# Editing a minibinder against shikimate kinase

A phenylalanine sits on a helix of shikimate kinase from Acholeplasmataceae, its nonpolar ring close in sequence to an arginine, a glutamate and a lysine. More aromatic residues and several loops complete the site considered here for a 78-residue minibinder.

Target sequence: MRIYLIGMPYAGKTTIAQKLAQKLAFKAIDLDDYIEKKHKTSITDIFSKEGEKQFREYEKNALKEIITHNNIVISTGGGIVLSRENKFLMEGLIIYLDVSLENLERRKAKEEIRPLLKTKSLEELYQERRKYYYFFQTFIVDGNHSVDEVVKKIIKLLKDEDLYASANN

Starting binder sequence: MEFLNTEEGFERFERNLEAALERLARQGRERYTDKEFLAVAKEILTPEEFEAVRAFARNNPRAFRLFMAIARARRARQ

Predicted structure:
């Protein structure tokens, strides 16, 4: 089974993916880290030197490669939904981590600025992307809680949908 | 699937996909096969949209079955 986490920058996708993978005895994959390792360069450098369009192609290719792995939790970049065909390359559950703009702003103040946030606000990105997160998602999970609480919500969701036993097999 | 990358193409696809799901629901079918869904989708989706959905079902059969199972479960809760 594959579980994809989507959502805004600062939604906590990587941290939640790591904790969820531990609970499921899965591996966690950060798709942006995967891309950086494959191309031996940072996301920031890809954007500045090769452009956003080229980065979106690298994202698409990474999604195609990831489907050879099983029993993984994948954290994705916030803009993965901008290429809408990516939905059809995500062979698994797509969980949208829904975090309020207020909490995203609070988290942003404590972290380094992401590349796209140098030219756009979180609100602008949310308004542009909201409908695509809803198009992509299999399930929506309230991410306005602690990591442990969000992970518990996801595990409960998997059990309630009769997916938890398949994830452990 | 370049049509999905324009606002107009995305919105049209979303409407047409929802219309196909609504037609299945109006037929009282909370349990339908992939073939039954694809038959309704072929009538409602444009040729490009239908080929995208059919290619998804062919190339990603596990993900397509999961999508269909979840769609059925959500409608059963309505």
């Amino acid at each position: 089974m594959r579980i994809y986490l989507i959502g805004m920058p600062y939604a906590g996708k990587t941290t939640i993916a790591q904790k969820l993978a531990q609970k499921l005895a899965f591996k966690a994959i950060d798709l942006d880290d995967y891309i950086e390792k494959k191309h031996k360069t940072s996301i920031t450098d890809i954007f500045s030197k090769e452009g956003e369009k080229q980065f979106r192609e690298y994202e698409k290719n990474a999604l195609k490669e990831i489907i050879t792995h099983n029993n993984i939790v994948i954290s994705t970049g916030g803009g993965i939904v901008l290429s809408r065909e990516n939905k059809f390359l995500m062979e698994g559950l797509i969980i949208y981590l829904d975090v309020s703009l207020e909490n995203l702003e609070r988290r942003k103040a404590k972290e380094e600025i992401r590349p796209l946030l140098k030219t756009k606000s979180l609100e602008e990105l949310y308004q542009e992307r909201r409908k695509y997160y809803y198009f992509f998602q299999t399930f929506i999970v309230d991410g306005n809680h602690s990591v442990d609480e969000v992970v518990k919500k996801i595990i409960k969701l998997l059990k309630d949908e009769d997916l938890y036993a398949s994830a452990n097999n | 699937m370049e049509f999905l990358n324009t606002e107009e193409g995305f919105e049209r696809f979303e409407r047409n996909l929802e219309a196909a799901l609504e037609r299945l629901a109006r037929q009282g079918r909370e349990r339908y096969t992939d073939k039954e869904f694809l038959a309704v989708a072929k009538e409602i989706l444009t040729p490009e949209e239908f080929e995208a959905v059919r290619a998804f079902a062919r190339n990603n059969p596990r993900a397509f079955r999961l999508f269909m199972a979840i769609a059925r479960a959500r409608r059963a809760r309505q």

That phenylalanine is target F88. Every target residue discussed is numbered above 80, so lower numbers belong to the binder. All structures, and all judgments of stronger, weaker or unchanged binding, are computed rather than measured.

Each mutant is made from, and compared with, the best design so far, called the incumbent. The first incumbent is the starting design, which has no reliably modelled position on the target.

## Mutant 1: T6D, L66M

Bearing T6D and L66M, the binder is predicted to bind with about the same strength. D6 adds negative charge to the opening loop, and M66 puts a more flexible hydrophobic side chain on helix 4. Neither design docks convincingly, so contacts cannot be compared. The starting design stays.

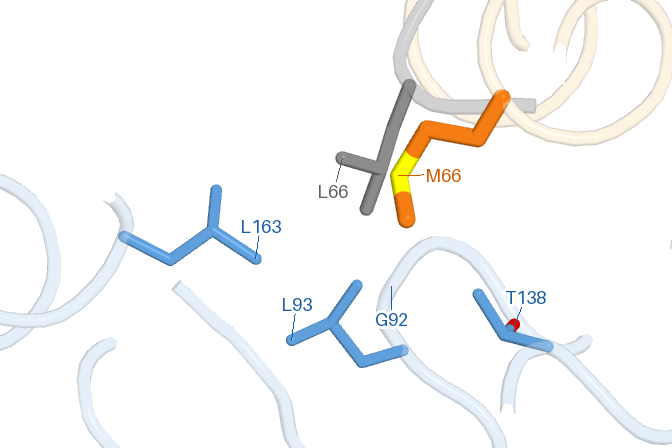
L66M near target G92, L93, T138 and L163, with the old side chain gray, the new one orange and target residues blue. Throughout, dashed lines are the polar contacts of just the one model drawn; the discussion ignores those that don't recur across predictions.

## Mutant 2: L4E, F10Y, F13I, I70P

L4E, F10Y, F13I and I70P yield a binder expected to grip less firmly. Its placement remains uncertain, so contacts offer no explanation. Proline lacks a backbone NH and may disrupt helix 4, while L4E and F13I reduce nonpolar surface. The edits are dropped.

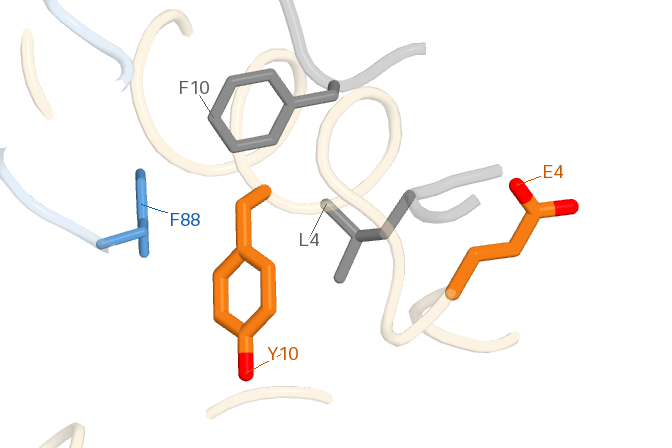
F10Y and L4E near target F88, with the old binder laid onto the new pose.

## Mutant 3: A69R, I70N

With A69R and I70N, predicted affinity improves greatly. A defined complex appears, in which R69 on helix 4 forms a salt bridge with target E161 and N70 grazes target T138. Charge pairing may help fix the helix in one orientation, although the two edits cannot be credited separately. This mutant becomes the incumbent.

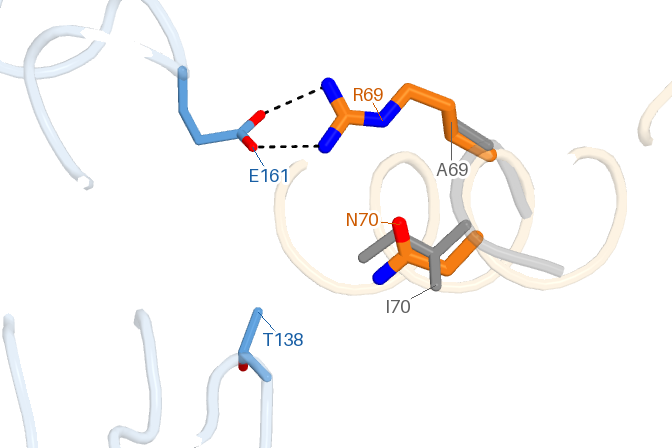
I70N and A69R beside target T138 and E161, with the old binder laid onto the new pose.

## Mutant 4: E14S, E18D, N59K

Given E14S, E18D and N59K, the binder is predicted to bind worse. On helix 1, S14 loses a faint contact with target F135, and position 18 stays off the interface. On helix 3, K59 only brushes target E91, against which N59 rested.

N70 gains a hydrogen bond to the target T138 backbone, but F56 leaves target K87, and N60 loses its bond to M90 and its packing on G92. Serine and aspartate favor helices less than glutamate does, which may contribute. The incumbent stays.

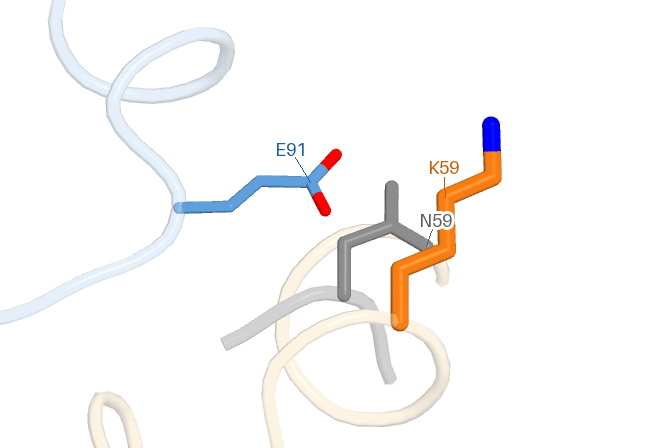
N59K beside target E91.

## Mutant 5: N5L, T6G, F56L, N60D

When N5L, T6G, F56L and N60D enter the incumbent, modelled binding is greatly weakened. No dependable pose remains. Previously, N5 and T6 hydrogen-bonded to target R84, N5 also to E85, F56 lay against K87 and F88, and loop residue N60 bonded to the backbone of M90 and G92.

Asparagine's side chain can donate hydrogen bonds, whereas those of leucine and aspartate cannot, and glycine may loosen the opening loop. Any of these could matter, and none is kept.

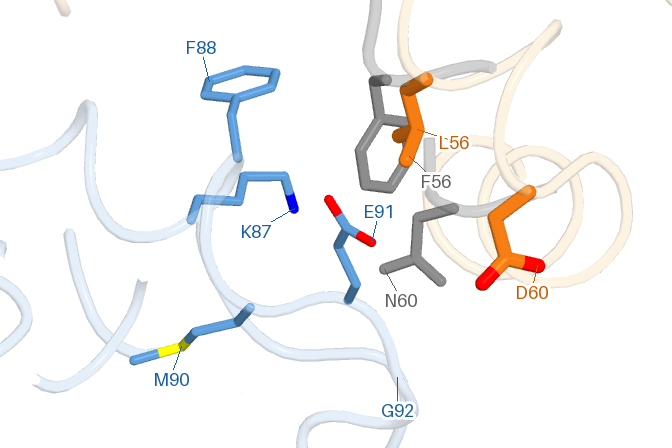
N60D and F56L near target K87, F88, M90, E91 and G92, with the mutant laid onto the earlier pose.

## Mutant 6: M1I, L4I, R62Y, R69F

Following M1I, L4I, R62Y and R69F, the complex is predicted to be far less stable. Both isoleucines preserve the opening loop's contacts, and I4 also reaches target E85 and F135. On helix 4, Y62 keeps target L163 but loses L93, and neutral F69 cannot make the salt bridge to E161.

Elsewhere, gains such as a bridge from E7 to target R84 accompany losses such as that from E11 to K131. The missing R69 charge is a plausible cause, though not an isolated one. The edits are discarded.

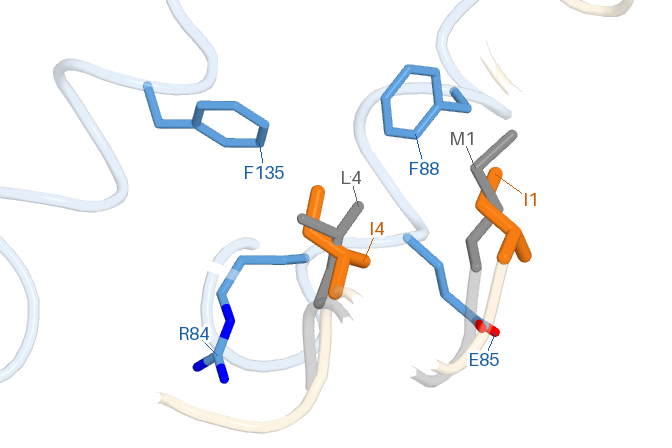
L4I and M1I with target R84, E85, F88 and F135.

## Mutant 7: K35R, F56E, F67W, R74L

Bearing K35R, F56E, F67W and R74L, the binder is predicted to bind more strongly. E56 still lies against target F88, presumably through its methylene groups, but gives up K87. Positions 35, 67 and 74 make no lasting target contact before or after.

Elsewhere, F13 settles against target F88 and N70 bonds to the T138 backbone, while N5, E11 and R62 lose contacts. The edited residues' contacts do not explain the gain, which may reflect a shift in seating. All four edits carry forward.

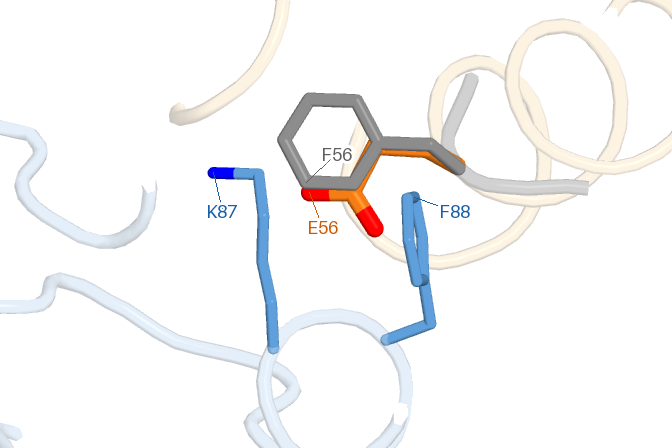
F56E beside target K87 and F88.

## Mutant 8: Q27S, N60H

Q27S and N60H yield a binder expected to grip far less firmly. Position 27 is off the interface. H60 hydrogen-bonds to target E91 but forfeits N60's bonds to the M90 and G92 backbone, suggesting that a ring suits this loop less well than a small amide. A52 also leaves target F88, and new contacts from N5 and W67 apparently do not compensate. The incumbent stands.

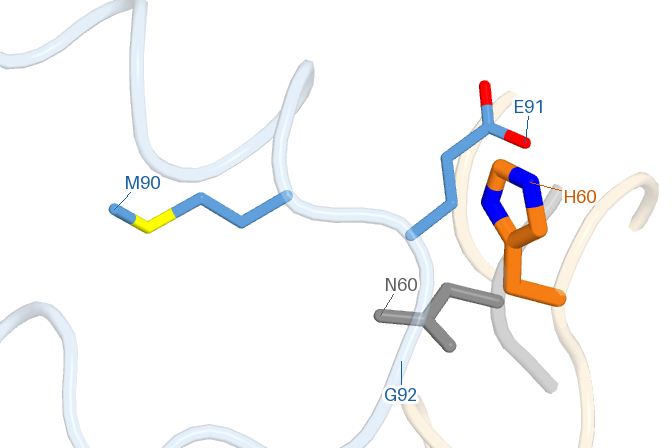
N60H beside target M90, E91 and G92.

## Mutant 9: L4Y, T6G, L24M, A39D

With L4Y, T6G, L24M and A39D, computed affinity falls sharply. The binder can no longer be placed reliably. L4 and T6 had held target R84 through backbone hydrogen bonds, with L4 also nestled against R84 and F88, while positions 24 and 39 made no steady contact. A bulky tyrosine and a flexible glycine may unsettle this loop, although effects on the fold are also possible. Nothing is retained.

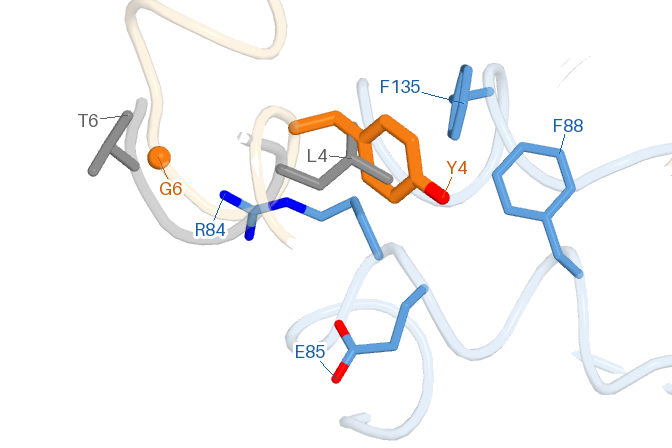
L4Y and T6G near target R84, E85, F88 and F135.

## Mutant 10: L4Q, N59L, R62K, L66F

Given L4Q, N59L, R62K and L66F, the binder is predicted to bind far worse. Its pose becomes uncertain. All four original residues touched the target: L4 at R84 and F88, N59 at E91, R62 at L163, and L66 at T138 and F139. Polar glutamine may be a poor partner for F88, and phenylalanine may crowd the space L66 filled. The edits are dropped.

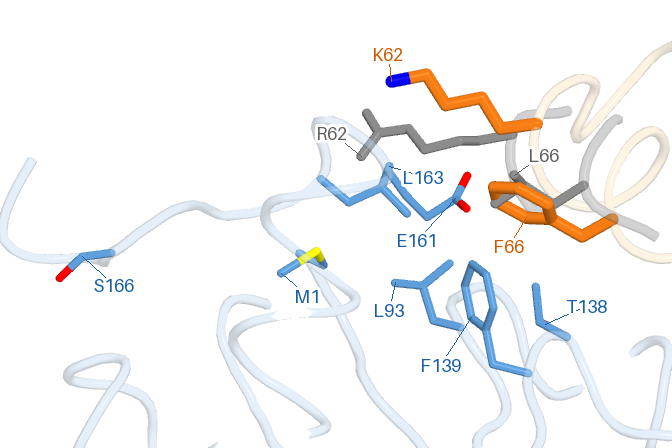
L66F and R62K near target L93, T138, F139, E161 and L163.

## Mutant 11: R26A, R29K, A71R

When R26A, R29K and A71R enter the incumbent, predicted binding improves. Positions 26 and 29 stay off the interface, and R71 on helix 4 only skims target F135.

The larger change lies one helical turn away. W67 now packs against target K87 and F88 and hydrogen-bonds to the F135 backbone, while N60 loses its packing on G92. Tryptophan offers both a broad ring and an NH donor, so its recruitment may explain the gain, though which edit causes it is unclear. This mutant is the new incumbent.

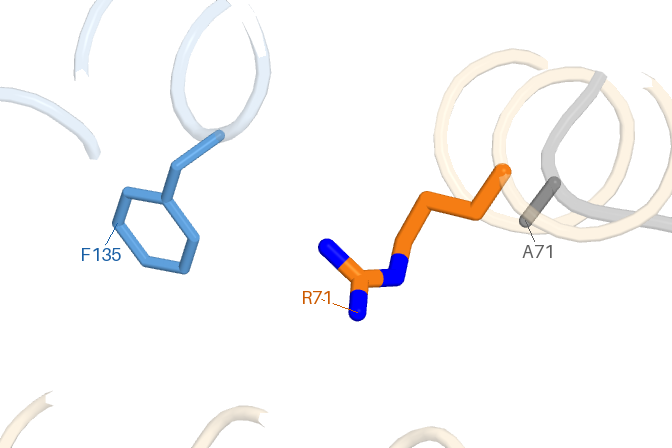
A71R beside target F135.

## Mutant 12: T6R, N59K

Following T6R and N59K, the modelled complex is about equally stable. K59 turns a faint contact with target E91 into packing and a salt bridge, which it did not form in mutant 4. However, R6 loses the backbone bond to target R84, and N60 loses its bonds to M90 and G92. Gains and losses appear to cancel, and the incumbent stays.

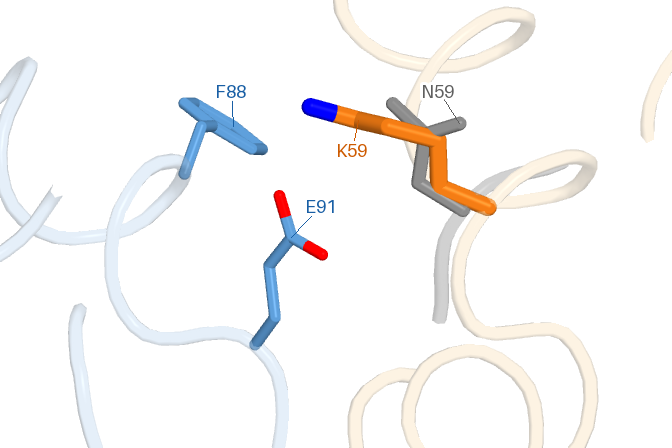
N59K near target F88 and E91.

## Mutant 13: L4I, F13A, A63P

Bearing L4I, F13A and A63P, the binder is predicted to bind far less strongly. No clear docking survives. Alanine removes the ring that lay against target F88 and F135, and proline may distort helix 4 where A63 approached G92, L93 and T138. Since I4 preserved the contacts with target R84 and F88 in mutant 6, the other two edits are likelier causes. None is kept.

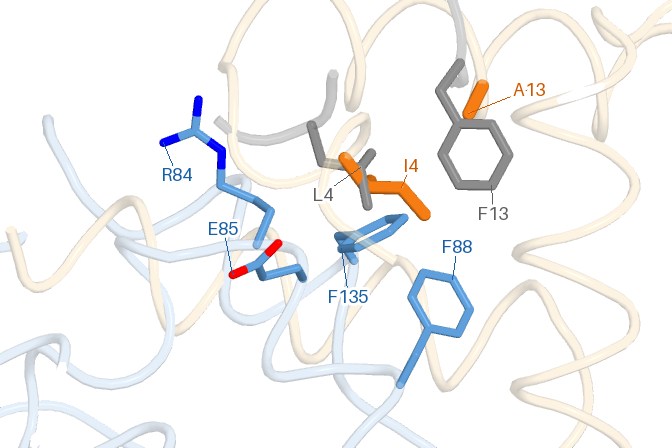
L4I and F13A near target R84, E85, F88 and F135, with the mutant laid onto the earlier pose.

## Mutant 14: F13V, E56Y, N59Y, L66F

F13V, E56Y, N59Y and L66F yield a binder expected to grip far less firmly. Again the pose is unresolved. Valine may be too short to span target F88 and F135 as F13 did. The other edits add rings where E56 met target F88, N59 brushed E91, and L66 met T138 and F139. A gap in one place and crowding in others could account for the result. The incumbent remains.

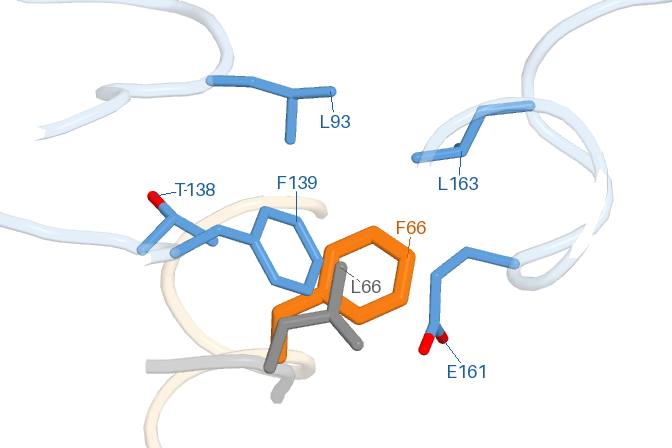
L66F among target L93, T138, F139, E161 and L163.

## Mutant 15: F13A, R71F

With F13A and R71F, predicted affinity worsens. A13 reaches neither target F88 nor F135, whereas F71 skims F135 much as arginine did. N60 regains its packing on target G92. Because the complex stays defined, this comparison points more directly to the value of the F13 ring, although the lost charge at 71 may contribute. Both edits are dropped.

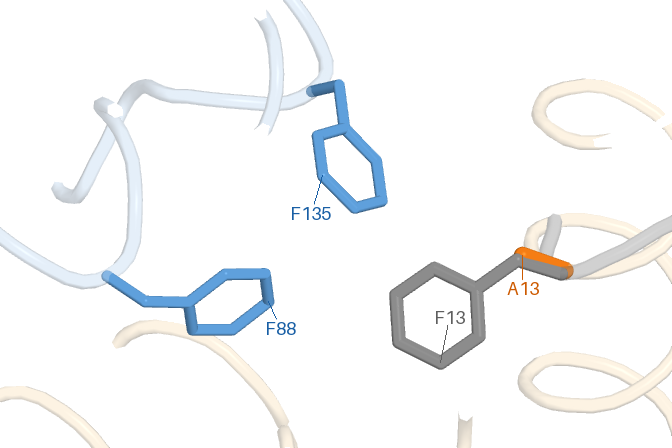
F13A beside target F88 and F135.

## Mutant 16: F13R, E56D, N70A

Given F13R, E56D and N70A, the binder is expected to bind far worse. It has no trustworthy pose. R13 puts a charge where a ring met target F88 and F135, D56 shortens a side chain that lay on F88, and A70 removes the amide that bonded to the T138 backbone. Each is a plausible cost, and the incumbent stays.

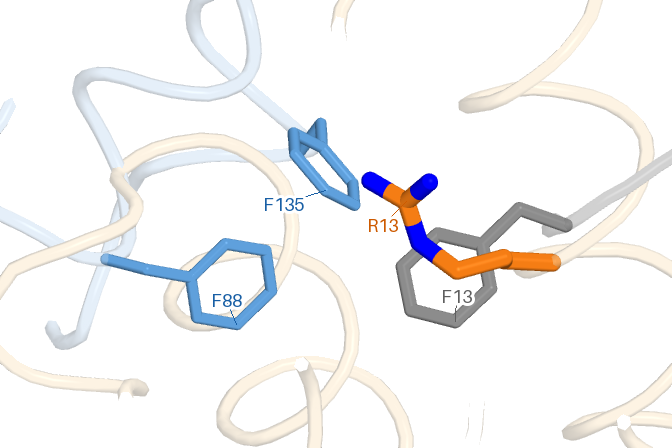
F13R near target F88 and F135, with the mutant laid onto the earlier pose.

## Mutant 17: E56K, A63I

When E56K and A63I enter the incumbent, computed binding is essentially unchanged. K56 keeps the contact with target F88 and adds hydrogen bonds to the K87 and M90 backbone. I63 packs against target G92 and L93, which alanine only grazed, and R62 gains contacts with E161 and D162. Meanwhile N60 loses its hold on target M90, E91 and G92, which may offset these additions. The edits are not carried forward.

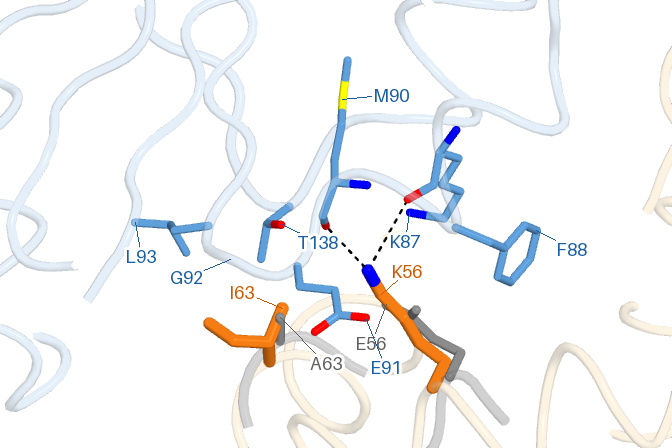
E56K and A63I with target K87, F88, M90, E91, G92, L93 and T138.

## Mutant 18: N5E, A52M, E56R, N60S

Following N5E, A52M, E56R and N60S, the complex is predicted to be far less stable. Where N5 made only light contact, E5 hydrogen-bonds to target S83, R84 and E85, but brings its negative charge close to that of E85. M52 and R56 both lie against target F88, while F13 loses that ring and T6 loses its bond to R84.

The shorter S60 gives up the bonds to target M90 and G92. Repulsion and lost contacts probably outweigh the new ones, and the incumbent stands.

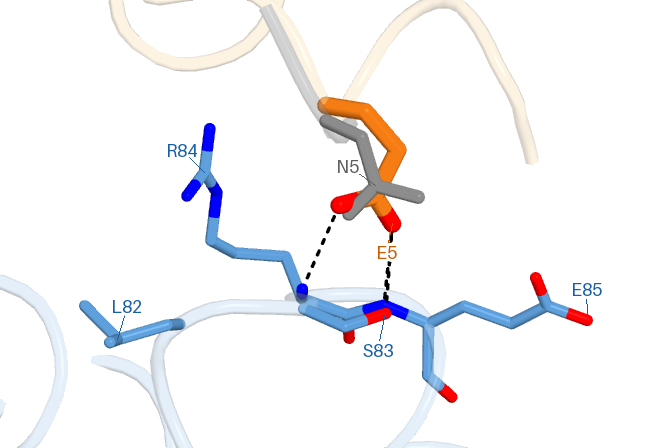
N5E beside target L82, S83, R84 and E85.

## The final design

Mutant 11 is the best design overall and is predicted to bind far better than the start. It carries A69R and I70N from mutant 3; K35R, F56E, F67W and R74L from mutant 7; and its own R26A, R29K and A71R.

Final binder sequence: MEFLNTEEGFERFERNLEAALERLAAQGKERYTDREFLAVAKEILTPEEFEAVRAEARNNPRAFRLWMRNRRALRARQ

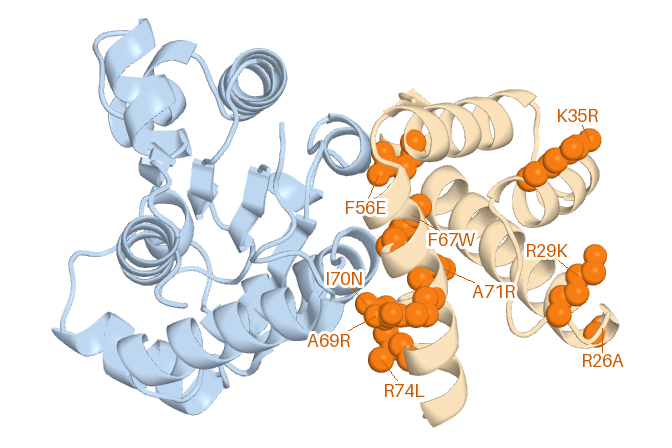
The final complex, with the target pale blue, the binder pale orange and side chains that differ from the start as orange spheres.

## What this target wants from a binder

The predictions favor a nonpolar center around target F88 and F135. In the confidently modelled final interface, binder F13 and W67 touch both rings, M1 and L4 cover F88, and F10 lies against F135 and Y132. This suggests aromatic side chains at 10, 13 and 67 and aliphatic ones at 1 and 4, with leucine at 66 against target T138 and F139. Position 56 can meet F88 with either charge, so length may matter more there.

Around that center, the predictions favor complementary charges and bonds involving backbone. Binder E7 pairs with target R84 and K131, and R69 with E161. The backbone at binder positions 4 and 6 holds target R84, while asparagines at 60 and 70 bond to the target backbone at M90, G92 and T138. Mutants that lose N60's bonds break even only when they gain other contacts nearby.

The predictions disfavor mutants that remove the ring at 13, replace N60 or R69, put glycine at 6 or phenylalanine at 66, introduce proline into helix 4, or bring an acid beside target E85. Every such edit comes in company with others, so each preference remains an inference.